# Mutations in a minibinder against UPF0146 protein A4E40_01169

The target is UPF0146 protein A4E40_01169 from Methanomicrobiales.

Target sequence: MAGLKHIERNIASYIAKYYHNVAEIGVGQNPETALILRDYGVKVFCTDIRPSPTIPGVRIVCDDIFAPNLELYRGLDLIYSIRPHEEMMPGLIALAREVDCDLLVYHLGFEGFQNGGELIDCGVILHRYFRGQNPSNRVF

Starting binder sequence: SLTRADRERDREVFRRYGIGPRLTRRLFKGYRRYRRQSPSPDALERFIELNRDQIAEQAAELGGPSSDAAVAEVLRRQ

Backbone model:
């Protein structure tokens, strides 16, 4: 029971420490990370390619990572994705580069995508595949 | 690269967690990448702890009497 939210808590705690305006790509049916981030005071919204149900407290927008509406992502300092399918990875990297924000991914497997990017130990392993040129002074 | 002592330590960690050859093959490349970026005597044990949910899930998928199924049981008790 405690381990079911272990992943989301660790991811949200890390993100809240360094980022202020973020989006989760491919939220699916699990908005728990975004809900925790909201409770920390982080500005967060979610996207998914499927039409999404209304979930109180979390803005979810239908968007296709392979043909993204770039206006949605203006001003973000992070996009993140939890267990994305491997075919999404090129789209995530392209979006992060276009927006010029960090990209963090939590993978189902042990290796990640390509060379795995930068590995972050935050109680789980997060993979950073892109680092924006935004200021890195996110110390609170 | 690992020293002899490091390899012996890693073998003992795999044995203690009951991680068999199939699960070892799945995690080893990721472990080596992690160790390269975060070297320590405890790197493998930390990597296993950081991936305990993935390990438990994959061990459960393997099922049966294999050592990987035993790992899933150990991790679920923690």
């Amino acid at each position: 029971m405690a381990g079911l939210k272990h992943i989301e808590r660790n991811i949200a705690s890390y993100i809240a420490k360094y980022y202020h305006n973020v989006a989760e790509i491919g939220v699916g049916q699990n908005p728990e990370t975004a809900l925790i981030l909201r409770d920390y005071g982080v500005k967060v919204f979610c996207t998914d390619i499927r039409p999404s149900p209304t979930i109180p407290g979390v803005r979810i927008v239908c968007d296709d990572i392979f043909a993204p509406n770039l206006e949605l992502y203006r001003g973000l300092d992070l996009i993140y994705s939890i267990r994305p399918h491997e075919e999404m990875m090129p789209g995530l990297i392209a979006l992060a580069r276009e927006v010029d924000c960090d990209l963090l991914v939590y993978h189902l497997g042990f290796e990640g995508f390509q060379n795995g990017g930068e590995l972050i130990d935050c109680g789980v392993i997060l993979h950073r595949y892109f680092r924006g040129q935004n200021p890195s002074n996110r110390v609170f | 690269s690992l020293t002899r002592a490091d390899r012996e330590r890693d073998r003992e960690v795999f044995r203690r967690y009951g991680i068999g050859p199939r699960l070892t093959r799945r995690l080893f490349k990721g472990y080596r990448r992690y160790r390269r970026q975060s070297p320590s005597p405890d790197a493998l044990e930390r990597f296993i702890e950081l991936n305990r949910d993935q390990i438990a899930e994959q061990a459960a998928e393997l099922g049966g009497p294999s050592s990987d199924a035993a790992v899933a049981e150990v991790l679920r008790r923690q």

All structures and effects on binding described here are computed predictions, not laboratory measurements.

## G30L/I55L

Applied to this binder, G30L/I55L is predicted to be neutral for binding. In the binder's second helix, G30 only grazes the target's F110 and E111, whereas leucine rests against target F110 and L119. Position 55, in the third helix, touches F110 with either side chain. Binder Q37 loses a hydrogen bond to the backbone of target G117, and binder K29 loses contact with target E111, which may offset the added packing. Neither mutation is kept.

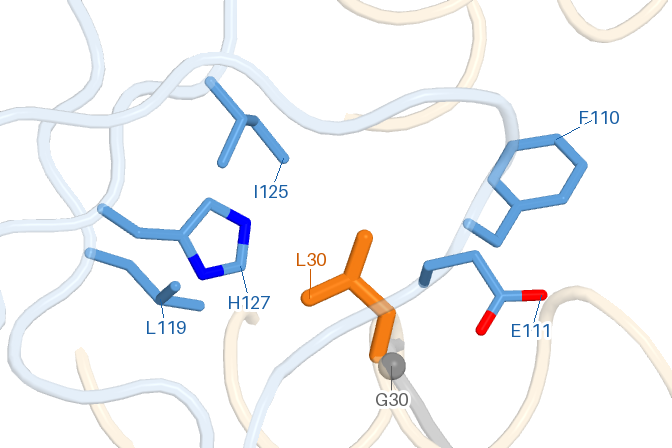
G30L beside target F110, E111 and L119, with the old residue in gray, the new one in orange and target residues in blue. Each close-up shows one of several predicted models, with close polar atoms joined by dashes; the description keeps to bonds found in a majority of the models.

## R33Q

Introducing R33Q increases the binder's predicted affinity. In the second helix, arginine hydrogen-bonds to the backbone of target E111 and Q114, while glutamine bonds to that of G112 and Q114. The shorter, neutral amide may fit this target loop better. Binder K29 also gains a salt bridge with target E111, and binder Q54 a hydrogen bond to the backbone of target G109. This variant becomes the parent sequence, on which further mutations are made.

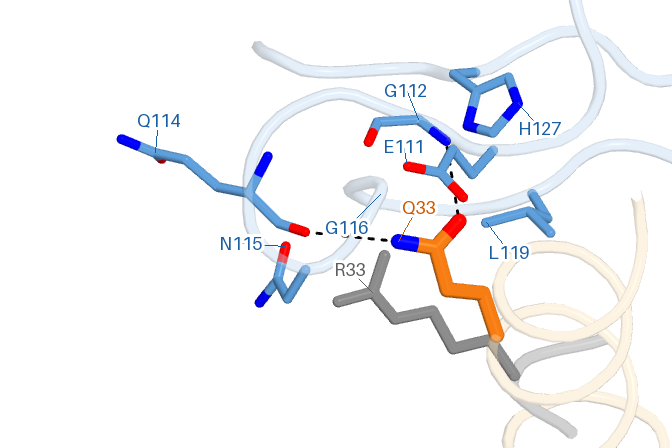
R33Q beside target E111, G112, Q114 and N115.

## D53E

Carrying D53E, the binder is expected to bind much like the parent sequence. Aspartate in the third helix only skims the target helix bearing G3, H6 and I7. Glutamate, one methylene longer, settles against H6 and I7, but this extra contact appears to add little. D53 stays.

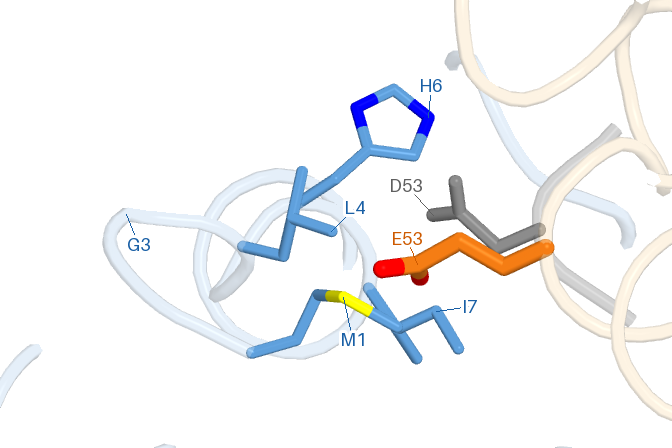
D53E near target G3, H6 and I7.

## R46Y/F47L

R46Y/F47L is predicted to disfavor complex formation strongly. In the parent's third helix, R46 forms a salt bridge with target D121, and F47 lies against target I125. The variant cannot be placed reliably on the target, so its contacts are unknown. Removing the positive charge or shrinking the hydrophobic side chain could each be responsible, and both mutations are dropped.

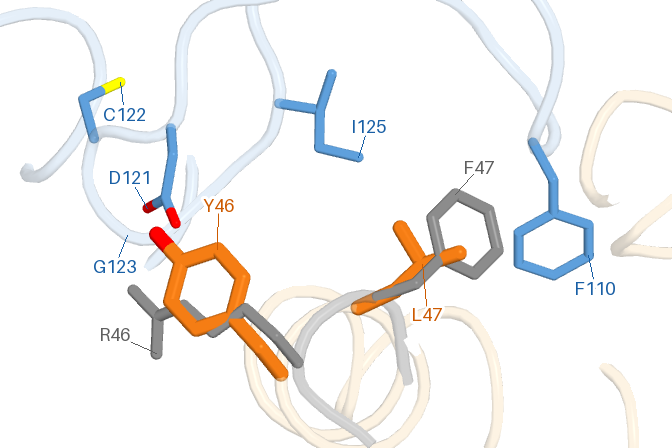
R46Y/F47L superimposed on the parent's pose, near target F110, D121 and I125.

## K29R

The K29R variant's affinity is estimated to be close to that of the parent sequence. Either side chain reaches from the second helix to form a salt bridge with target E111, suggesting that the two cations are interchangeable here. K29 is retained.

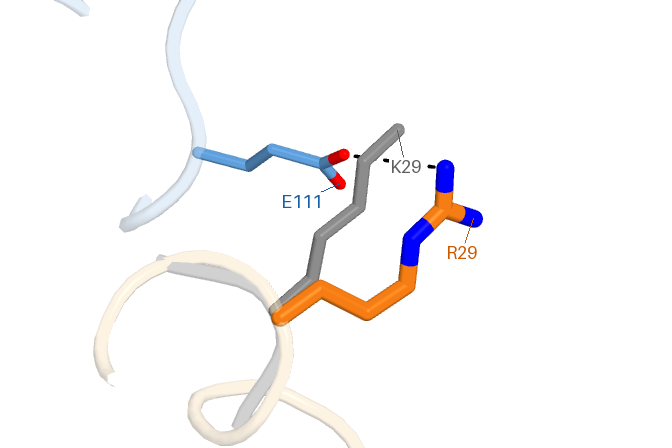
K29R beside target E111.

## Q33L/Q58L

Q33L/Q58L is predicted to be detrimental to binding. Leucine's side chain cannot reproduce the hydrogen bonds from binder Q33 to the backbone of target G112 and Q114, and it makes only glancing contact with the loop. Position 58, in the third helix, meets target F110 before and after. The lost bonds are a plausible cause, although Q58L may contribute. The pair is set aside.

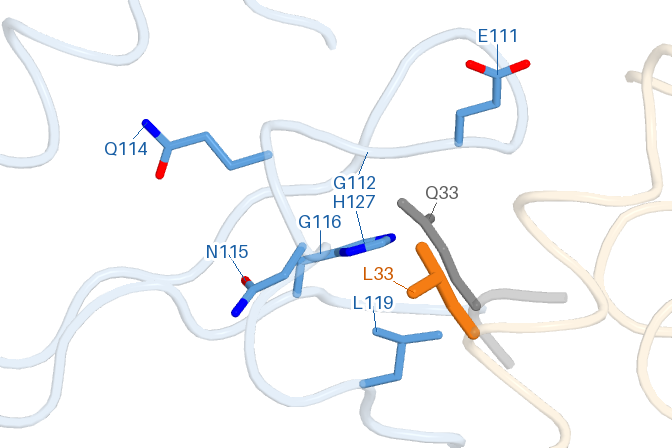
Q33L near target E111, G112 and Q114.

## L27M/S38H

Introducing L27M/S38H raises the computed affinity. Methionine preserves the second helix's contact with target F110, using a more flexible hydrophobic chain. In the binder loop that follows, S38 has no steady partner, whereas histidine reaches the backbone of target L119, a strand residue, and hydrogen-bonds to it. Hydrogen bonds also appear from binder Y34 to target D121 and from binder R52 to target H6. The gain cannot be assigned to either mutation alone, and both join R33Q in the parent sequence.

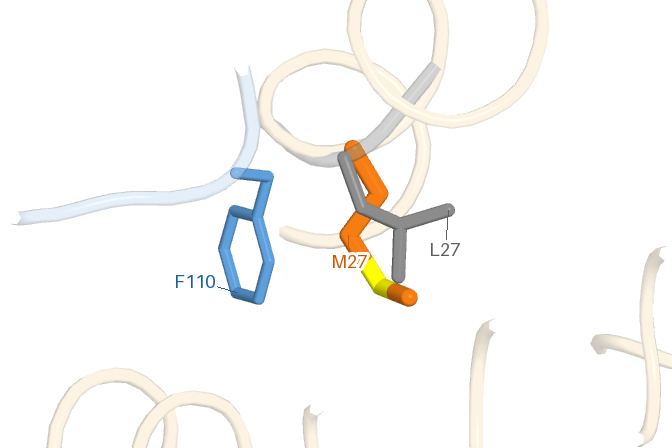
L27M beside target F110.

## Y34I

With Y34I, the binder is expected to bind far worse than the parent sequence. This second-helix tyrosine lies across target L119 and I125 and hydrogen-bonds to target D121. Isoleucine keeps the hydrophobic contacts but loses the bond, and binder R52 disengages from target H6. A site combining aliphatic side chains with a carboxylate seems to suit a broad ring tipped with a hydroxyl. Y34 stays.

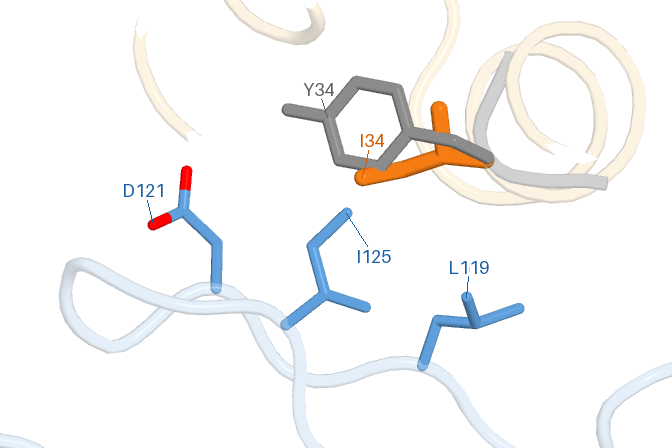
Y34I beside target L119, D121 and I125.

## Y34E

In the prediction, Y34E strongly disfavors complex formation. No dependable arrangement of the complex emerges, so the explanation rests on chemistry. Glutamate would remove the ring that covers target L119 and I125 and bring a negative charge near target D121. The mutation is discarded.

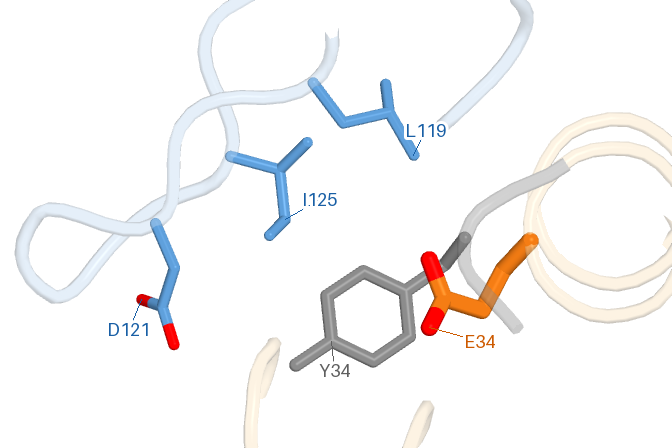
Y34E with target L119, D121 and I125.

## L50Y

The L50Y variant's affinity is estimated to be lower than that of the parent sequence. From the third helix, both leucine and tyrosine contact target D121, G123, V124 and I125, so the contacts do not explain the decline. The larger, more polar ring may simply fit this patch less well. L50 is retained.

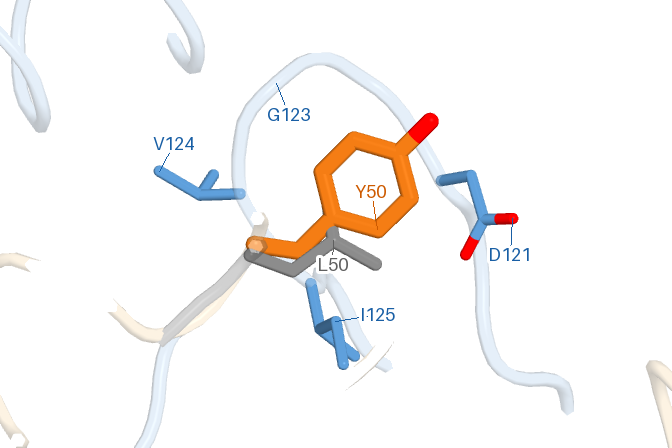
L50Y beside target D121, G123, V124 and I125.

## Q37V

Applied to this binder, Q37V is predicted to be highly detrimental. Glutamine at the end of the second helix hydrogen-bonds to the backbone of target G117 and L119 and lies along E118 and L119. Valine is short, lacks a polar group and scarcely reaches this segment. A new bond from binder R36 to the backbone of target N115 apparently does not compensate, and Q37 stays.

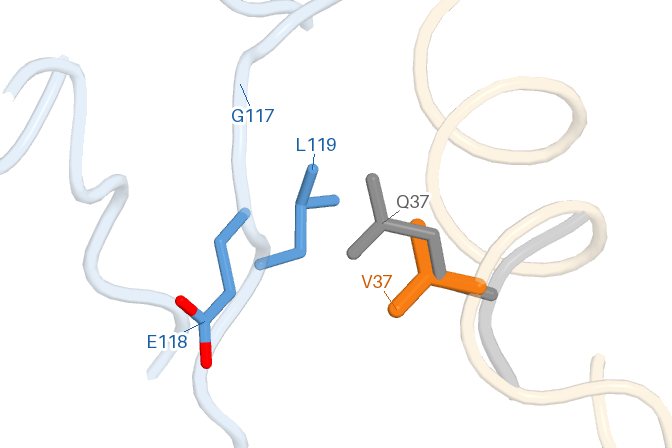
Q37V near target G117, E118 and L119.

## F47N/D53E

Introducing F47N/D53E sharply decreases the predicted affinity. In the parent, binder F47 touches target I125 and binder D53 touches target I7, but the variant has no reliable bound structure. Because D53E alone is neutral in an earlier parent, the likelier cause is the exchange of a hydrophobic ring for a small polar amide at position 47. Neither mutation is kept.

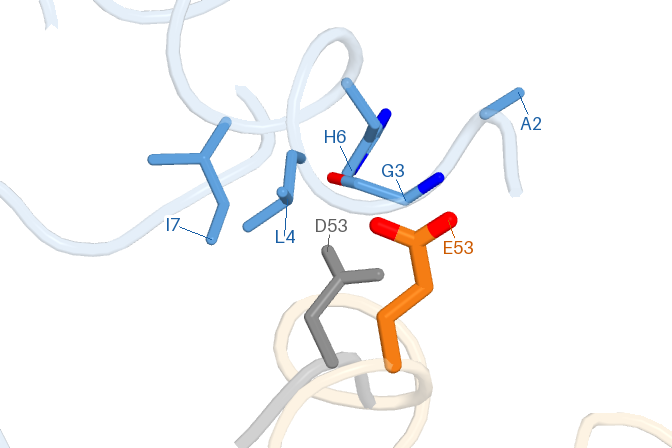
D53E near target G3, H6 and I7, with the variant superimposed on the parent's pose.

## Q54S/Q58L

Carrying Q54S/Q58L, the binder is expected to bind worse than the parent sequence. Q54 extends from the third helix to hydrogen-bond with target Y106 and the backbone of H107 and G109. The shorter serine still touches target G109 and F110 but makes none of these bonds, while binder L58 maintains contact with F110. Lost polar contacts offer an explanation, but Q58L is untested alone and may share responsibility. Both glutamines stay.

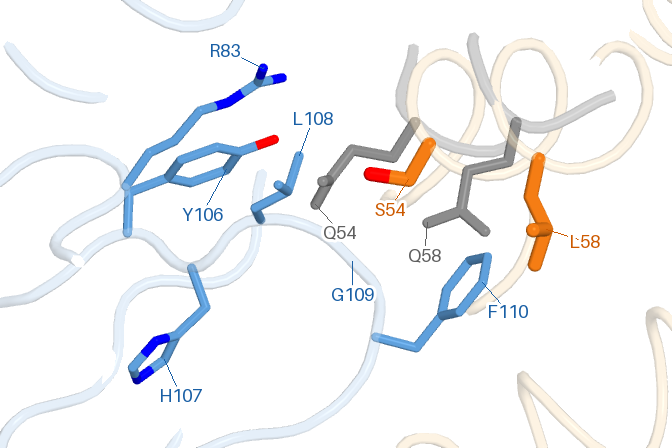
Q54S/Q58L near target Y106, H107, G109 and F110.

## Q33R/H38R

Q33R/H38R likely disfavors complex formation, according to the prediction. Binder R33 again bonds to the backbone of target E111 and Q114, giving up G112. Binder R38 keeps the bond to the backbone of target L119 and adds contact with D121. Elsewhere, binder Q54 loses its hold on target G109. The result agrees with the earlier preference for glutamine at position 33 and leaves the effect of H38R unresolved. The parent sequence is unchanged.

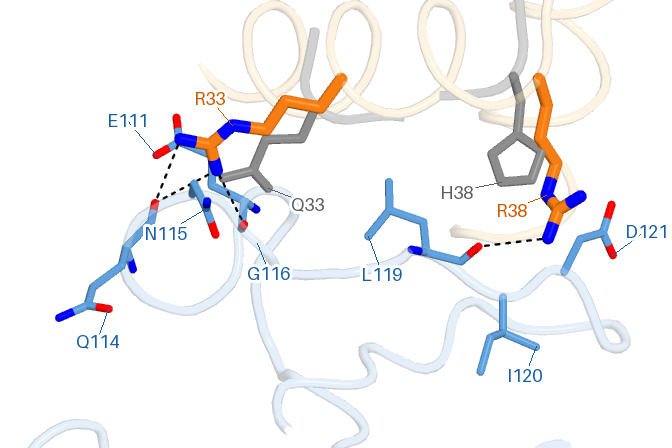
Q33R/H38R near target E111, Q114, L119 and D121.

## R26M/Q37M

The estimated affinity of R26M/Q37M falls below that of the parent sequence. In the second helix, M26 leans on target F110 as arginine does. Binder M37 retains contact with target E118 and L119 but lacks the amide that bonds to the backbone of G117 and L119. Together with Q37V, this suggests that those bonds matter, though a cost from R26M cannot be excluded. The pair is dropped.

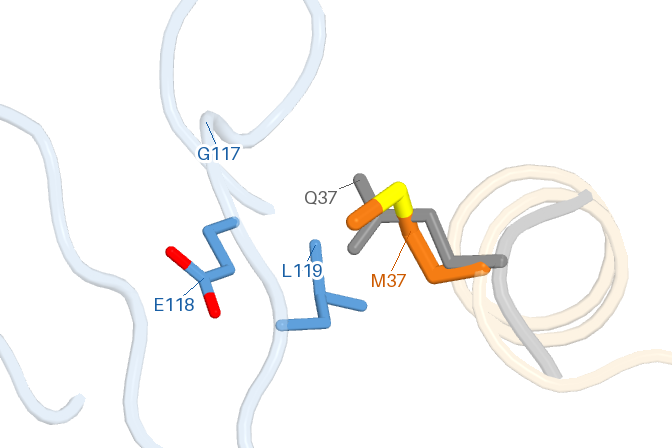
Q37M beside target G117, E118 and L119.

## M27Q

M27Q is predicted to be severely detrimental to binding. Glutamine still touches target F110, but binder L23 and R26 no longer do. Since both leucine and methionine at position 27 support those contacts, a polar amide probably unsettles the hydrophobic cluster around the target's ring. M27 is retained.

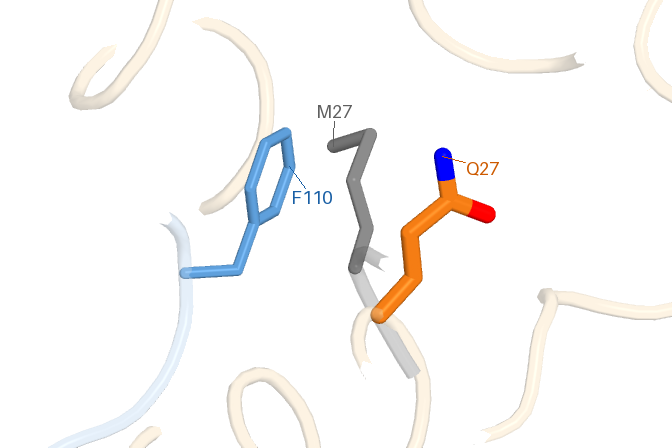
M27Q beside target F110.

## L23E

Introducing L23E greatly lowers the computed affinity. Leucine in the second helix sits against target F110, whereas glutamate hardly meets it. Binder R26 also loses F110, and binder R52 loses target H6. A carboxylate is costly to strip of water and a poor partner for a phenyl ring, which may explain the loss. L23 stays.

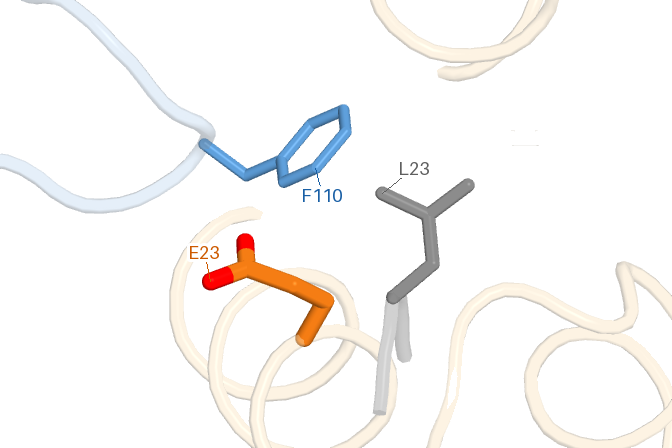
L23E near target F110, with the parent binder superimposed on the variant's pose.

## G30I

With G30I, the binder is expected to bind less well than the parent sequence. Glycine sits at the fringe of target F110 and E111, while isoleucine reaches target H127. Neighboring binder residues lose target contacts: R26 with F110, K29 with E111, and Q33 with the G112 backbone. Leucine is tolerated here alongside I55L, so isoleucine's branching near the backbone is a likelier problem than size alone. G30 is kept.

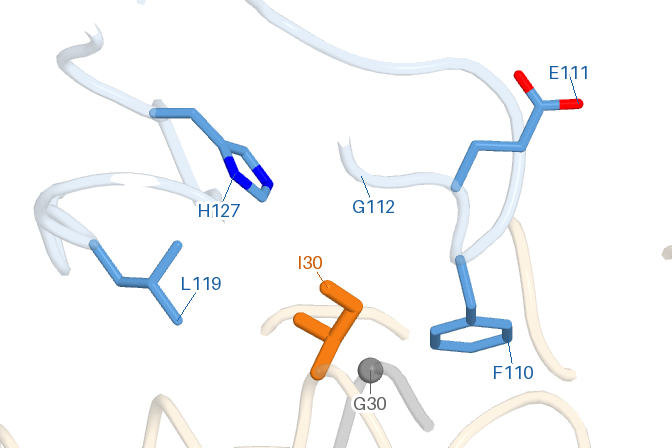
G30I near target F110, E111, G112 and H127.

## R52T/I55F

As modelled, R52T/I55F disfavors complex formation. In the third helix, R52 lies against target H6 and hydrogen-bonds to it, while the shorter threonine barely reaches it. Binder F55 still contacts target F110, but binder Q54 loses its bond to target G109, and binder E57 its salt bridge with target R83. Lost reach at position 52, added bulk at 55, or both may be responsible. Neither mutation is kept.

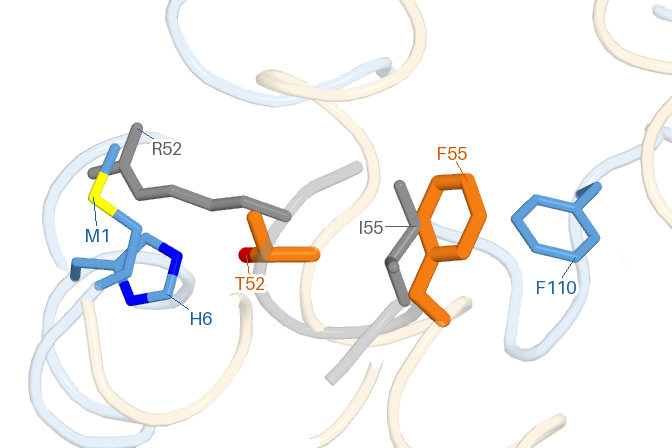
R52T/I55F near target M1, H6 and F110.

## The R33Q/L27M/S38H design

The best design carries R33Q, L27M and S38H. It is predicted to bind far better than the starting binder, and its interface is modelled with confidence.

Final binder sequence: SLTRADRERDREVFRRYGIGPRLTRRMFKGYRQYRRQHPSPDALERFIELNRDQIAEQAAELGGPSSDAAVAEVLRRQ

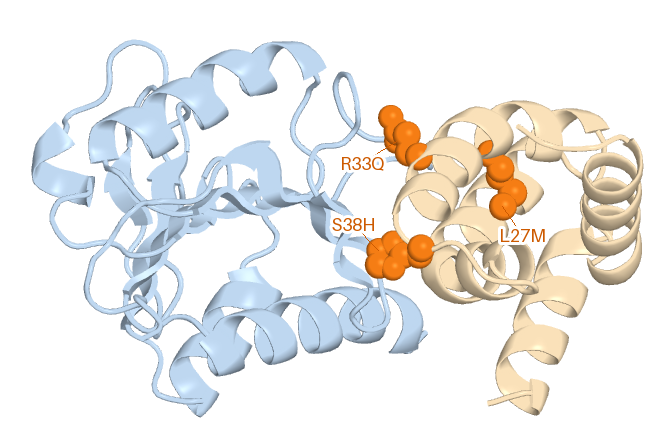
The whole final complex, with the target in pale blue, the binder in pale orange and side chains that differ from the start as orange spheres.

## What the target wants from a binder

The predictions favor a hydrophobic seat for target F110. Binder L23 and M27 are central to it, with R26, N51, Q54, I55 and Q58 also touching that residue. The target surface around L119 and I125 appears to favor tyrosine at binder position 34, leucine at 50 and probably phenylalanine at 47. Beside it, target D121 accepts a hydrogen bond from binder Y34 and pairs with binder R46.

The target's accessible backbone favors polar side chains of suitable reach. Binder Q33 bonds to target G112 and Q114, binder Q37 to G117 and L119, and binder Q54 to H107 and G109. Binder H38 and R52 add bonds to target L119 and H6, respectively, though their separate contributions are unknown. Conservative exchanges at binder positions 29 and 53 make little predicted difference.

The predictions argue against burying a charge or amide at binder positions 23 and 27, removing the rings at 34 or 47, and placing isoleucine at 30 or tyrosine at 50. They also discourage trading the backbone-binding glutamines for side chains that touch the target but cannot make the same hydrogen bonds.